Engineer: The target is an MmcQ/YjbR family DNA-binding protein from Fructilactobacillus lindneri: MITKKEVLDYVNDAYDTKPAYIFKKFPDYCVLKHTSNGKWYGIIMNVPEVKLGINGTAENYVIDLKVQKELVGLLQSKKGIFPAYHMNKEHWISVDLDIYENFKELKGLIDESYDLTS

The starting binder is a nanobody, numbered sequentially rather than by an antibody scheme: QVQLVESGGGLVQAGGSLRLSCAASGRNVRLLAMGWFRQAPGKERDIVAAISINIDLTYYADSVKGRFTISRDNAKNTVYLQMNSLKPEDTAVYYCNAVYYDYSTRRYGKSWGQGTQVTVSS

Folding the sequences together gives this model.
Amino acid sequence: MITKKEVLDYVNDAYDTKPAYIFKKFPDYCVLKHTSNGKWYGIIMNVPEVKLGINGTAENYVIDLKVQKELVGLLQSKKGIFPAYHMNKEHWISVDLDIYENFKELKGLIDESYDLTS
Amino acid sequence: QVQLVESGGGLVQAGGSLRLSCAASGRNVRLLAMGWFRQAPGKERDIVAAISINIDLTYYADSVKGRFTISRDNAKNTVYLQMNSLKPEDTAVYYCNAVYYDYSTRRYGKSWGQGTQVTVSS
């Protein structure tokens, strides 16, 4: 399990990113943007399990990340990586933070999304 | 651009092993992923295995899980495909593929190797 706080601490340290809470209907959703140009490289959401295909009422944190189009299918083969919940499924994936275990790998995915959106 | 040089193909009896190598070279690029695809006569080119450079992630097609292993040598920009317990169905041309970012053009690119023949006899 990877926490929202761990992700936010990483992007603050690596990219000076502050989370932007811009969704009135979803106050816990936050956007990770480039400080230089405002482009989105991530969005953290708490998502009901039923929307992930899991029976239950609990919510899981997910992060949507942009990935190279050719890698979308490859990455979705990994446990805890799904087709993007909110963003364009052709270029984005969802990583379930409650399922995904390796934070070093997640940092690599975040770094890639940051570079793709530069 | 990234250039890919494959080696290690050949003829082997069923149950045998082969190790494919793919060396990547290029200036002013960042490798993102490398992988192996294969194409049998009259069939489409299918993914076999892939490795992400940035996050150290591997993928295997169901048909090769437990028999094939992809690995990389970071120092040499080389990926390997260790193929064990080979079957006649594994007969194909195996292509190396790389996905990269080119700092000179500021664009993503994809490169293919020339292919190496793997033939598994009964």
């Amino acid at each position: 399990m990877i926490t929202k706080k761990e992700v936010l601490d990483y992007v603050n340290d690596a990219y000076d990113t502050k989370p932007a809470y811009i969704f009135k209907k979803f106050p816990d959703y936050c956007v990770l943007k480039h400080t230089s140009n405002g482009k989105w490289y991530g969005i953290i959401m708490n998502v009901p399990e039923v929307k992930l295909g899991i029976n239950g009422t609990a919510e899981n944190y997910v992060i949507d990340l942009k990935v190279q189009k050719e890698l979308v299918g490859l990455l979705q083969s990994k446990k805890g990586i799904f087709p993007a919940y909110h963003m364009n499924k052709e270029h984005w994936i969802s990583v379930d933070l409650d399922i995904y275990e390796n934070f070093k790998e997640l940092k690599g995915l975040i770094d890639e999304s940051y570079d793709l959106t530069s | 651009q990234v250039q890919l040089v494959e080696s290690g193909g050949g003829l082997v009896q069923a149950g045998g092993s082969l190790r494919l190598s793919c060396a990547a070279s290029g200036r002013n690029v960042r490798l993102l992923a490398m992988g192996w695809f294969r194409q049998a006569p009259g069939k489409e080119r299918d993914i076999v295995a892939a490795i992400s450079i940035n996050i150290d992630l591997t993928y295997y097609a169901d048909s090769v899980k437990g028999r094939f292993t992809i690995s990389r040598d970071n120092a040499k920009n080389t990926v390997y495909l260790q193929m064990n317990s080979l079957k006649p169905e594994d007969t194909a041309v195996y292509y190396c593929n790389a996905v990269y970012y080119d700092y000179s053009t500021r664009r993503y690119g994809k490169s293919w190797g020339q292919g190496t023949q793997v033939t598994v006899s009964s």

How does it sit on the target?

Analyst: The prediction cannot place it reliably. Every structure and binding effect here is computed rather than measured.

Engineer: True or false: the binder edits D56H and Y108K, in the CDR2 and CDR3 loops, would boost affinity.

Analyst: False; predicted affinity goes down against the starting design, our reference. Neither has a dependable pose, so contacts cannot say why.

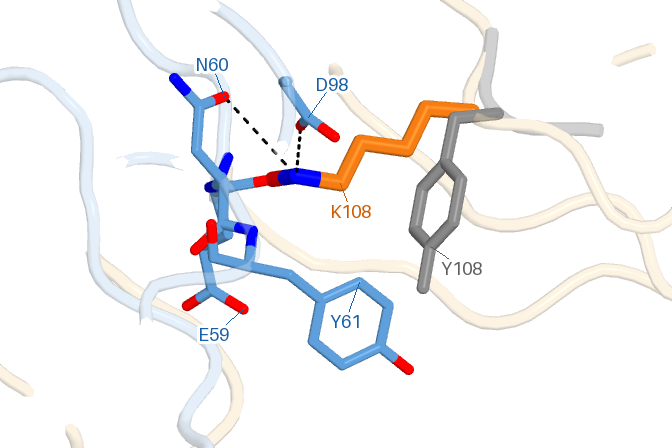
Y108K near target E59, N60, Y61 and D98, with the old binder laid onto the new pose, the old side chain gray, the new one orange and target residues blue. The close-ups each come from a single predicted structure, whose polar contacts are dashed; a bond that most other predictions lack is treated as absent in the text.

Engineer: Does the L57P mutant, in CDR2, lose affinity?

Analyst: Yes, a loss is predicted, and the pose stays uncertain. Proline may restrict the loop unfavorably.

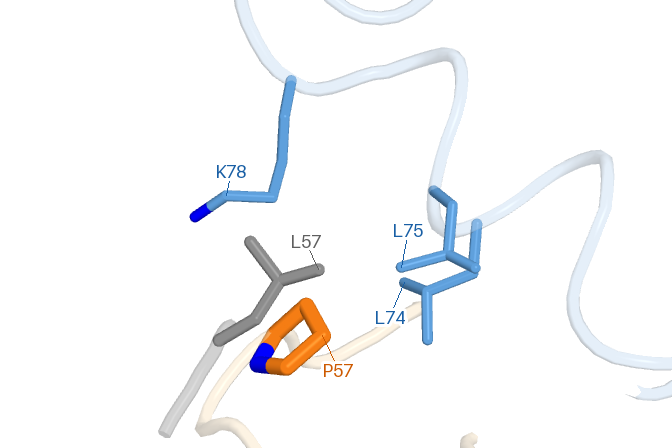
L57P with target L74, L75 and K78.

Engineer: Would V99A with Y108M, both in CDR3, hurt the binder's grip?

Analyst: Yes, they are expected to weaken it. Both side chains shrink, but without a settled pose the cause is unclear.

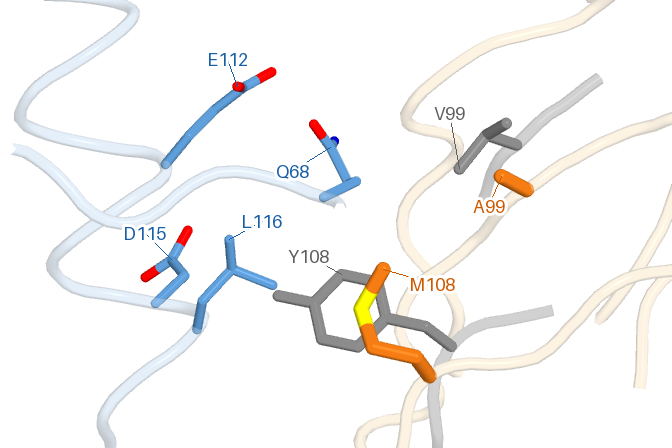
V99A and Y108M with target Q68, E112, D115 and L116.

Engineer: Rate N54S with D56A, in CDR2: helps, hurts, or neutral?

Analyst: Hurts, by prediction. There is still no trustworthy interface to interpret.

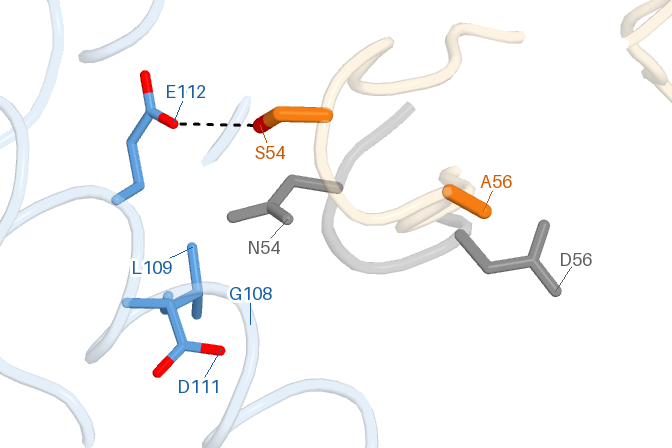
N54S and D56A with target G108, L109, D111 and E112.

Engineer: Does Y101R, in CDR3, reduce binding?

Analyst: No, it greatly increases predicted binding, and this mutant becomes the reference. A definite pose emerges, with R101 forming a salt bridge to D115 on a target helix. Pairing opposite charges probably helps settle the binder there.

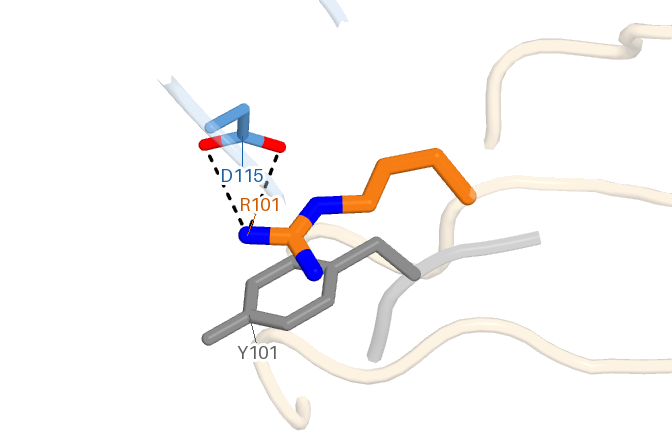
Y101R with target D115.

Engineer: Binder S52, in CDR2, only grazes target L74. Is S52G expected to increase affinity?

Analyst: No; a large decrease is expected. G52 makes no lasting contact, and binder Y108 stops resting against target E112. Glycine's flexibility may unsettle the interface beyond its own site.

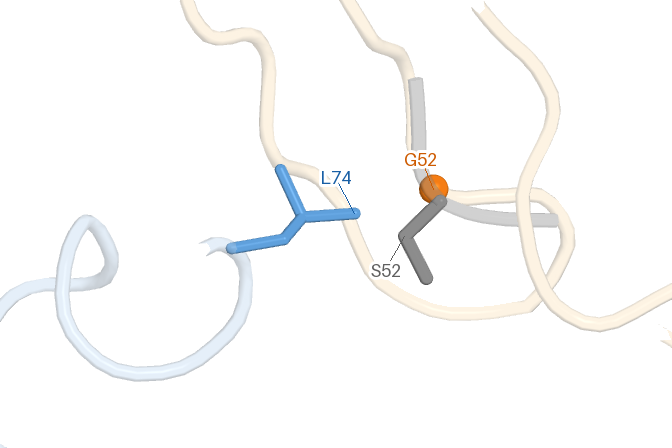
S52G with target L74.

Engineer: Binder L32, in CDR1, lies against target L71 and E112, while the backbone of binder D56 hydrogen-bonds to target K78 and E105. True or false: L32Y with D56K would boost affinity.

Analyst: False; computed affinity falls sharply, and the pose becomes unreliable. The larger ring may crowd the interface, or the lysine may repel target K78, but the effects cannot be separated.

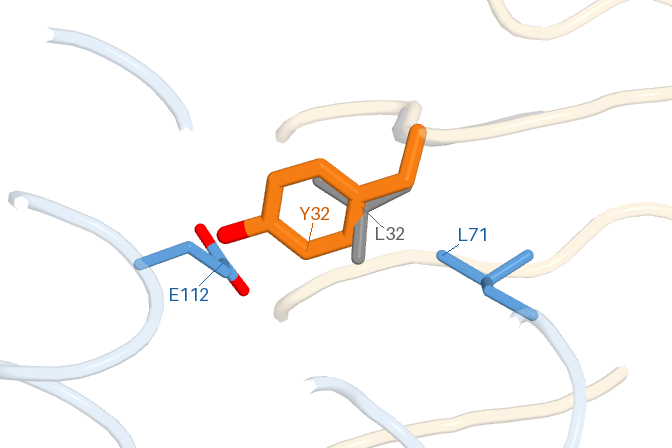
L32Y with target L71 and E112, the mutant laid onto the earlier design's pose.

Engineer: Binder S52 brushes target L74, and binder L57 touches target L74, L75, S77 and K78. Does the mutant with S52I and L57Y lose affinity?

Analyst: No, it gains predicted affinity, and both edits join the reference. I52 nestles against target L74 and L75. Y57 hydrogen-bonds to the backbone and side chain of target S77 and leans on target K78. Isoleucine plausibly suits the leucine patch and tyrosine its polar edge, though this mutant isolates neither.

The neighbors shift too. Binder A33 meets target L71, binder N54 bonds to the backbone of target G108, and binder I55 trades target L75 for L109. Binder D56 loses its backbone bonds.

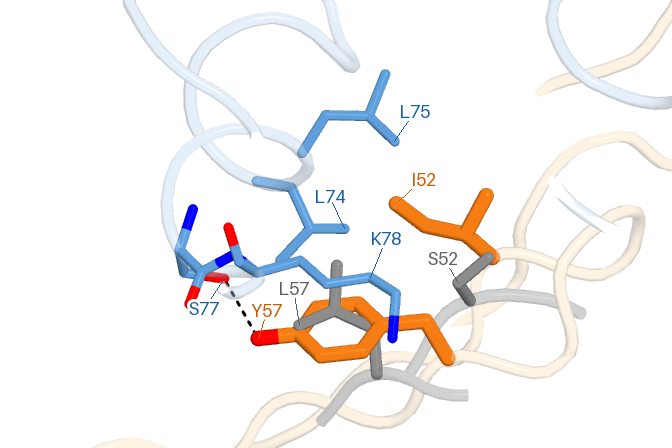
S52I and L57Y with target L74, L75, S77 and K78.

Engineer: Binder V99 rests on target L71. Would V99L hurt the grip?

Analyst: No, modelled binding holds about steady, so the reference keeps valine. L99 still touches target L71, and binder I47 reaches target L74. However, binder L32 and A33 leave target L71, and binder A50 leaves target L74. The gains and losses may cancel.

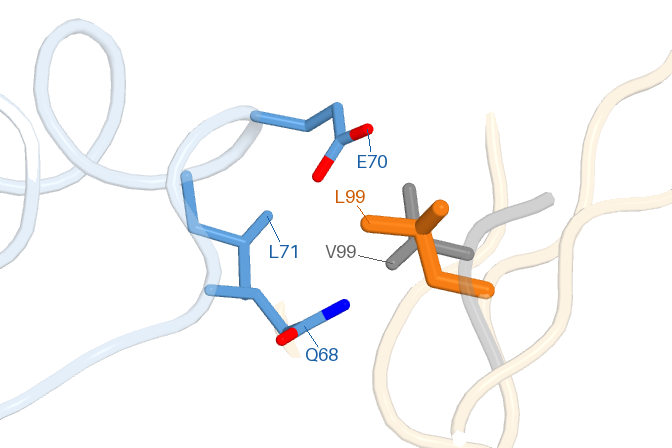
V99L with target Q68, E70 and L71.

Engineer: Binder L32 contacts target L71 and E112, and binder N54 bonds to the backbone of target G108. Rate L32T with N54A: helps, hurts, or neutral?

Analyst: Hurts, in the prediction. T32 touches and hydrogen-bonds to target Q68, and binder I47 gains target L74, but A54 merely skims target E112. Losing the asparagine's hydrogen bond may outweigh the gains, although either edit could be responsible.

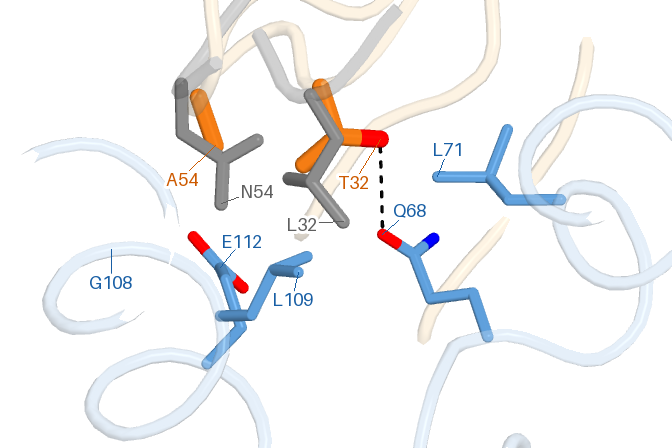
L32T and N54A with target Q68, L71, G108, L109 and E112.

Engineer: Binder Y57 engages target S77 and K78, while Y103, in CDR3, has no regular partner. Does Y57L with Y103L reduce binding?

Analyst: Yes, predicted binding drops steeply. L103 stays unengaged. L57 touches target L75, K78, E105 and L109, but its side chain cannot hydrogen-bond. Binder R30 loses its salt bridge to target D115, and binder L32 and A33 part from target E112 and L71, respectively. Position 57 is the likelier cause, since it lies in the interface.

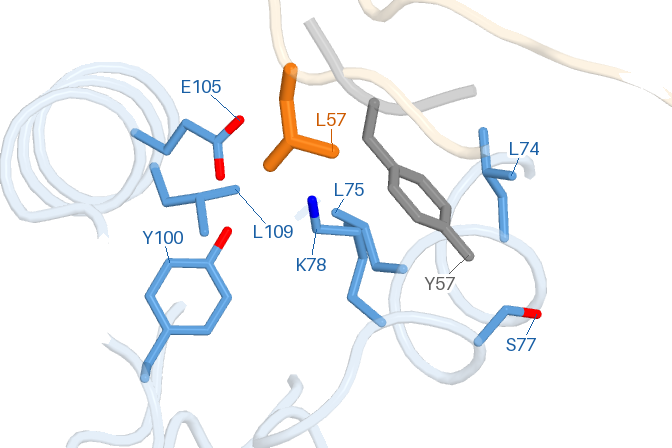
Y57L with target L75, S77, K78, E105 and L109.

Engineer: Binder A33, in CDR1, sits against target L71, and binder R101 pairs with target D115. Is A33V with R101F expected to increase affinity?

Analyst: No; a large decrease is expected, and the binder can no longer be placed confidently. Phenylalanine cannot form the salt bridge, and valine may be too bulky, so both are suspects.

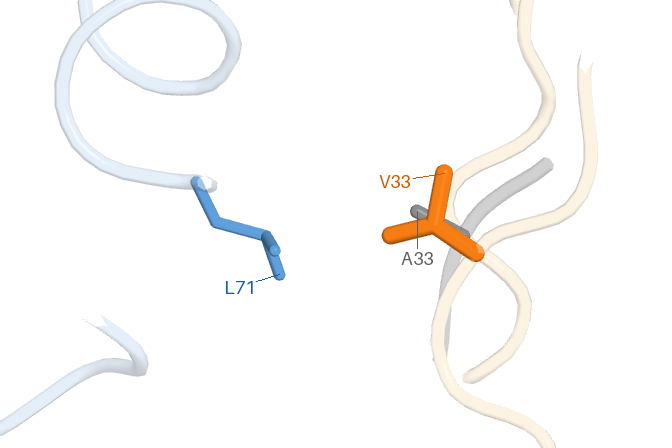
A33V with target L71.

Engineer: Binder Y108 lies against target Q68, E112 and L116 and hydrogen-bonds to target E112 and D115. True or false: Y108L would boost affinity.

Analyst: False; predicted affinity goes far down, with no dependable pose left. Hydrophobicity alone seems insufficient where tyrosine offers both a broad ring and a hydroxyl for the acidic residues.

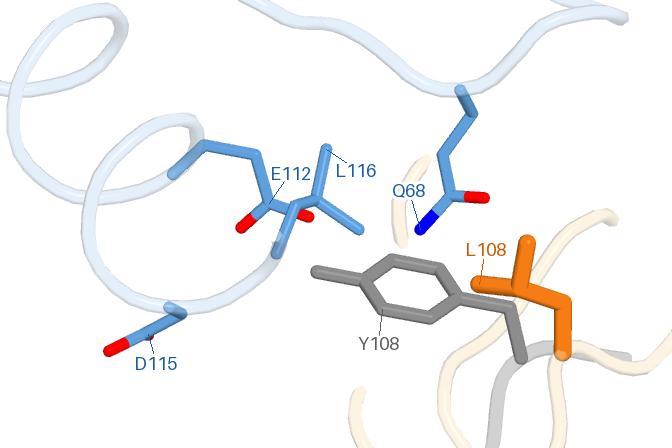
Y108L with target Q68, E112, D115 and L116.

Engineer: Take Y57L alone, replacing the tyrosine that holds target S77 and K78. Does this mutant lose affinity?

Analyst: Yes, a heavy loss is predicted even without Y103L. L57 again meets target L75, K78, E105 and L109, and binder R30, L32 and A33 lose the same contacts as before. New contacts from binder L32, N54 and I55 to target Q68, E112 and G108, respectively, do not compensate. The tyrosine's bonds to target S77 probably help align the whole interface.

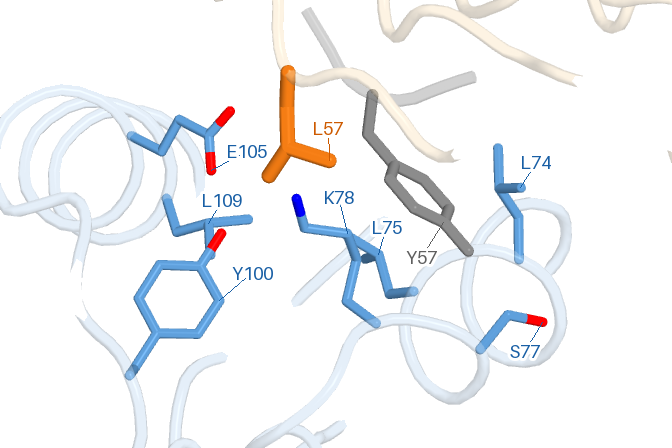
Y57L among target L74, L75, S77, K78, E105 and L109.

Engineer: Binder A33 touches target L71, and binder Y108 spans target Q68, E112, D115 and L116. Would A33T with Y108S hurt the grip?

Analyst: Yes, modelled binding weakens greatly. T33 keeps target L71, but S108 only touches and hydrogen-bonds to target Q68. Binder R101 swaps its salt bridge with target D115 for a bond to that residue's backbone, and binder L32 and V99 lose target E112 and L71, respectively. Serine looks too short to replace tyrosine, though A33T may contribute.

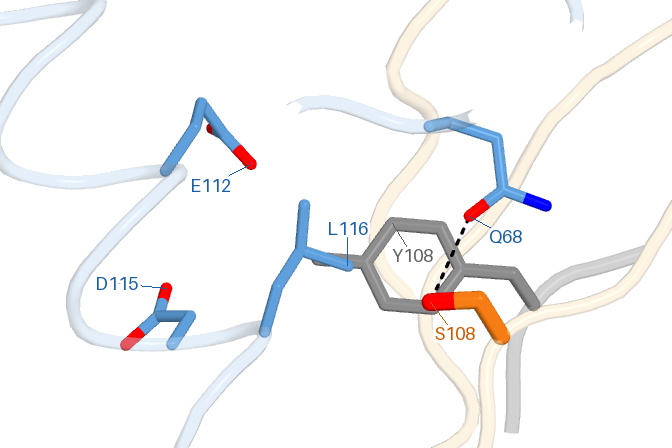
Y108S with target Q68, E112, D115 and L116.

Engineer: Binder L32 contacts target L71 and E112, and binder V99 also meets target L71. Rate L32T with V99L: helps, hurts, or neutral?

Analyst: Helps, by prediction, and both edits enter the reference. T32 hydrogen-bonds to target Q68, while L99 spreads across target Q68, E70 and L71. Binder I47 gains target L74 as binder A50 and I52 leave it, with I52 reaching target L71. Binder Y108 now presses on target D115, and binder R101 loses its salt bridge.

Since V99L alone is neutral, threonine seems to make the difference, perhaps by leaving room for the longer leucine. Whether L32T helps by itself is unknown.

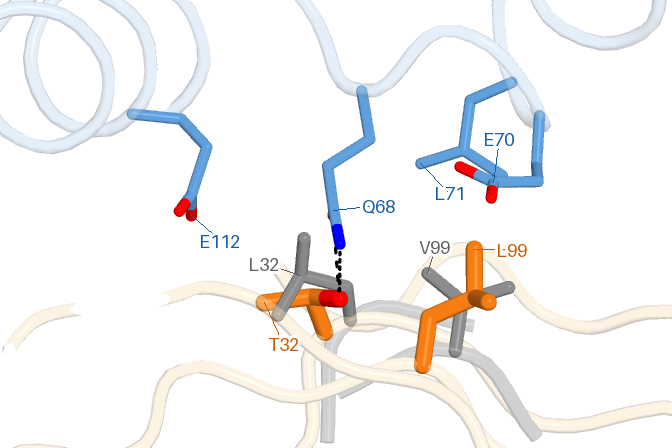
L32T and V99L with target Q68, E70, L71 and E112.

Engineer: Binder A33 still meets target L71, and binder Y108 covers target Q68, E112, D115 and L116. Does A33V with Y108R reduce binding?

Analyst: Yes, computed binding falls a long way, and the pose turns uncertain. Arginine might seem suited to this acidic patch, but it lacks the ring. Valine could also crowd target L71, so the cause stays open.

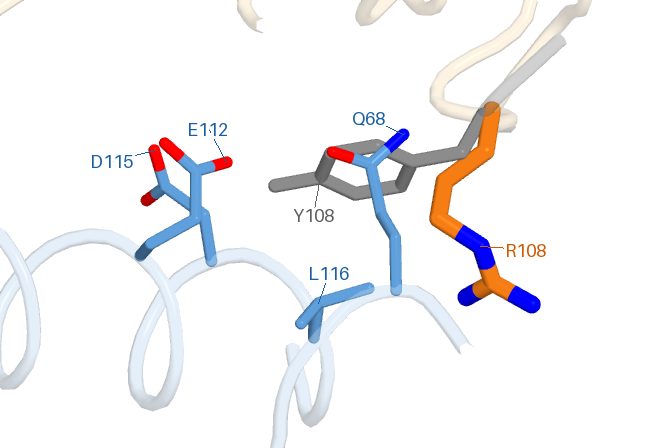
Y108R with target Q68, E112, D115 and L116, the mutant laid onto the earlier design's pose.

Engineer: Binder I55, in CDR2, tucks against target K78, E105 and L109. Is I55R expected to increase affinity?

Analyst: No; a large decrease is expected, without a reliable pose. Although target E105 offers an opposite charge, the site probably prefers a compact hydrophobic group against the leucine and the carbon stems of its charged residues.

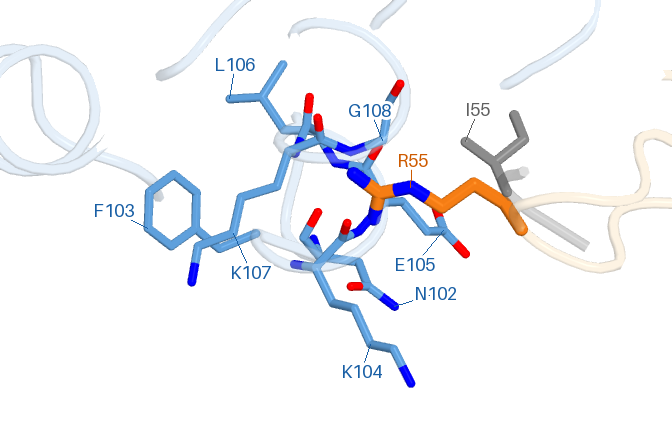
I55R near target residues N102 through G108, the mutant laid onto the earlier design's pose.

Engineer: Binder S104 and R107, in CDR3, make no consistent target contact. True or false: S104I with R107E would boost affinity.

Analyst: False; predicted affinity stays about level, and the reference stands. Neither new residue engages the target, though binder R101 comes to rest against target D115. Lying outside the interface probably lets these positions tolerate even a charge reversal.

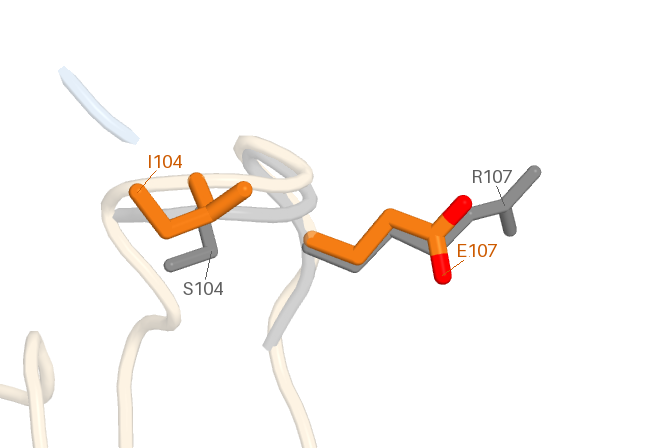
S104I and R107E, with no target residue close enough to draw.

Engineer: Which design is best overall?

Analyst: The one carrying L32T, S52I, L57Y, V99L and Y101R, which has a confident modelled interface and is predicted to bind far better than the start: QVQLVESGGGLVQAGGSLRLSCAASGRNVRLTAMGWFRQAPGKERDIVAAIIINIDYTYYADSVKGRFTISRDNAKNTVYLQMNSLKPEDTAVYYCNALYRDYSTRRYGKSWGQGTQVTVSS

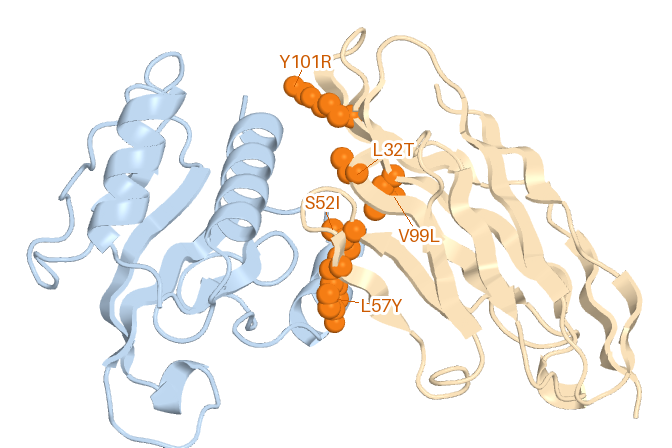
The final complex, with the target pale blue, the binder pale orange and side chains that differ from the start as orange spheres.

Engineer: What does this target want from a binder?

Analyst: The predictions favor hydrophobic side chains over the target's helical L71, L74 and L75 patch, supplied by binder A33, I52, Y59, L99 and framework I47. Binder I55 extends that cover to target L109.

They also favor tyrosines at binder positions 57 and 108, each combining ring contact with hydrogen bonding. The former holds target S77 and K78, and the latter covers target Q68, E112, D115 and L116. Around them, binder T32 hydrogen-bonds to target Q68, and binder N54 to the backbone of target G108.

Positive charges meet the acidic rim, with binder R30 at target E112 and D115, and binder K110 at target E70. Arginine at binder position 101 brings a large predicted gain, although its salt bridge is absent from the final interface.

The predictions argue against leucine in place of either of those tyrosines, glycine at binder position 52 and arginine at 55. Enlarging binder A33 or putting tyrosine at 32 also looks risky, but that evidence comes only from paired edits.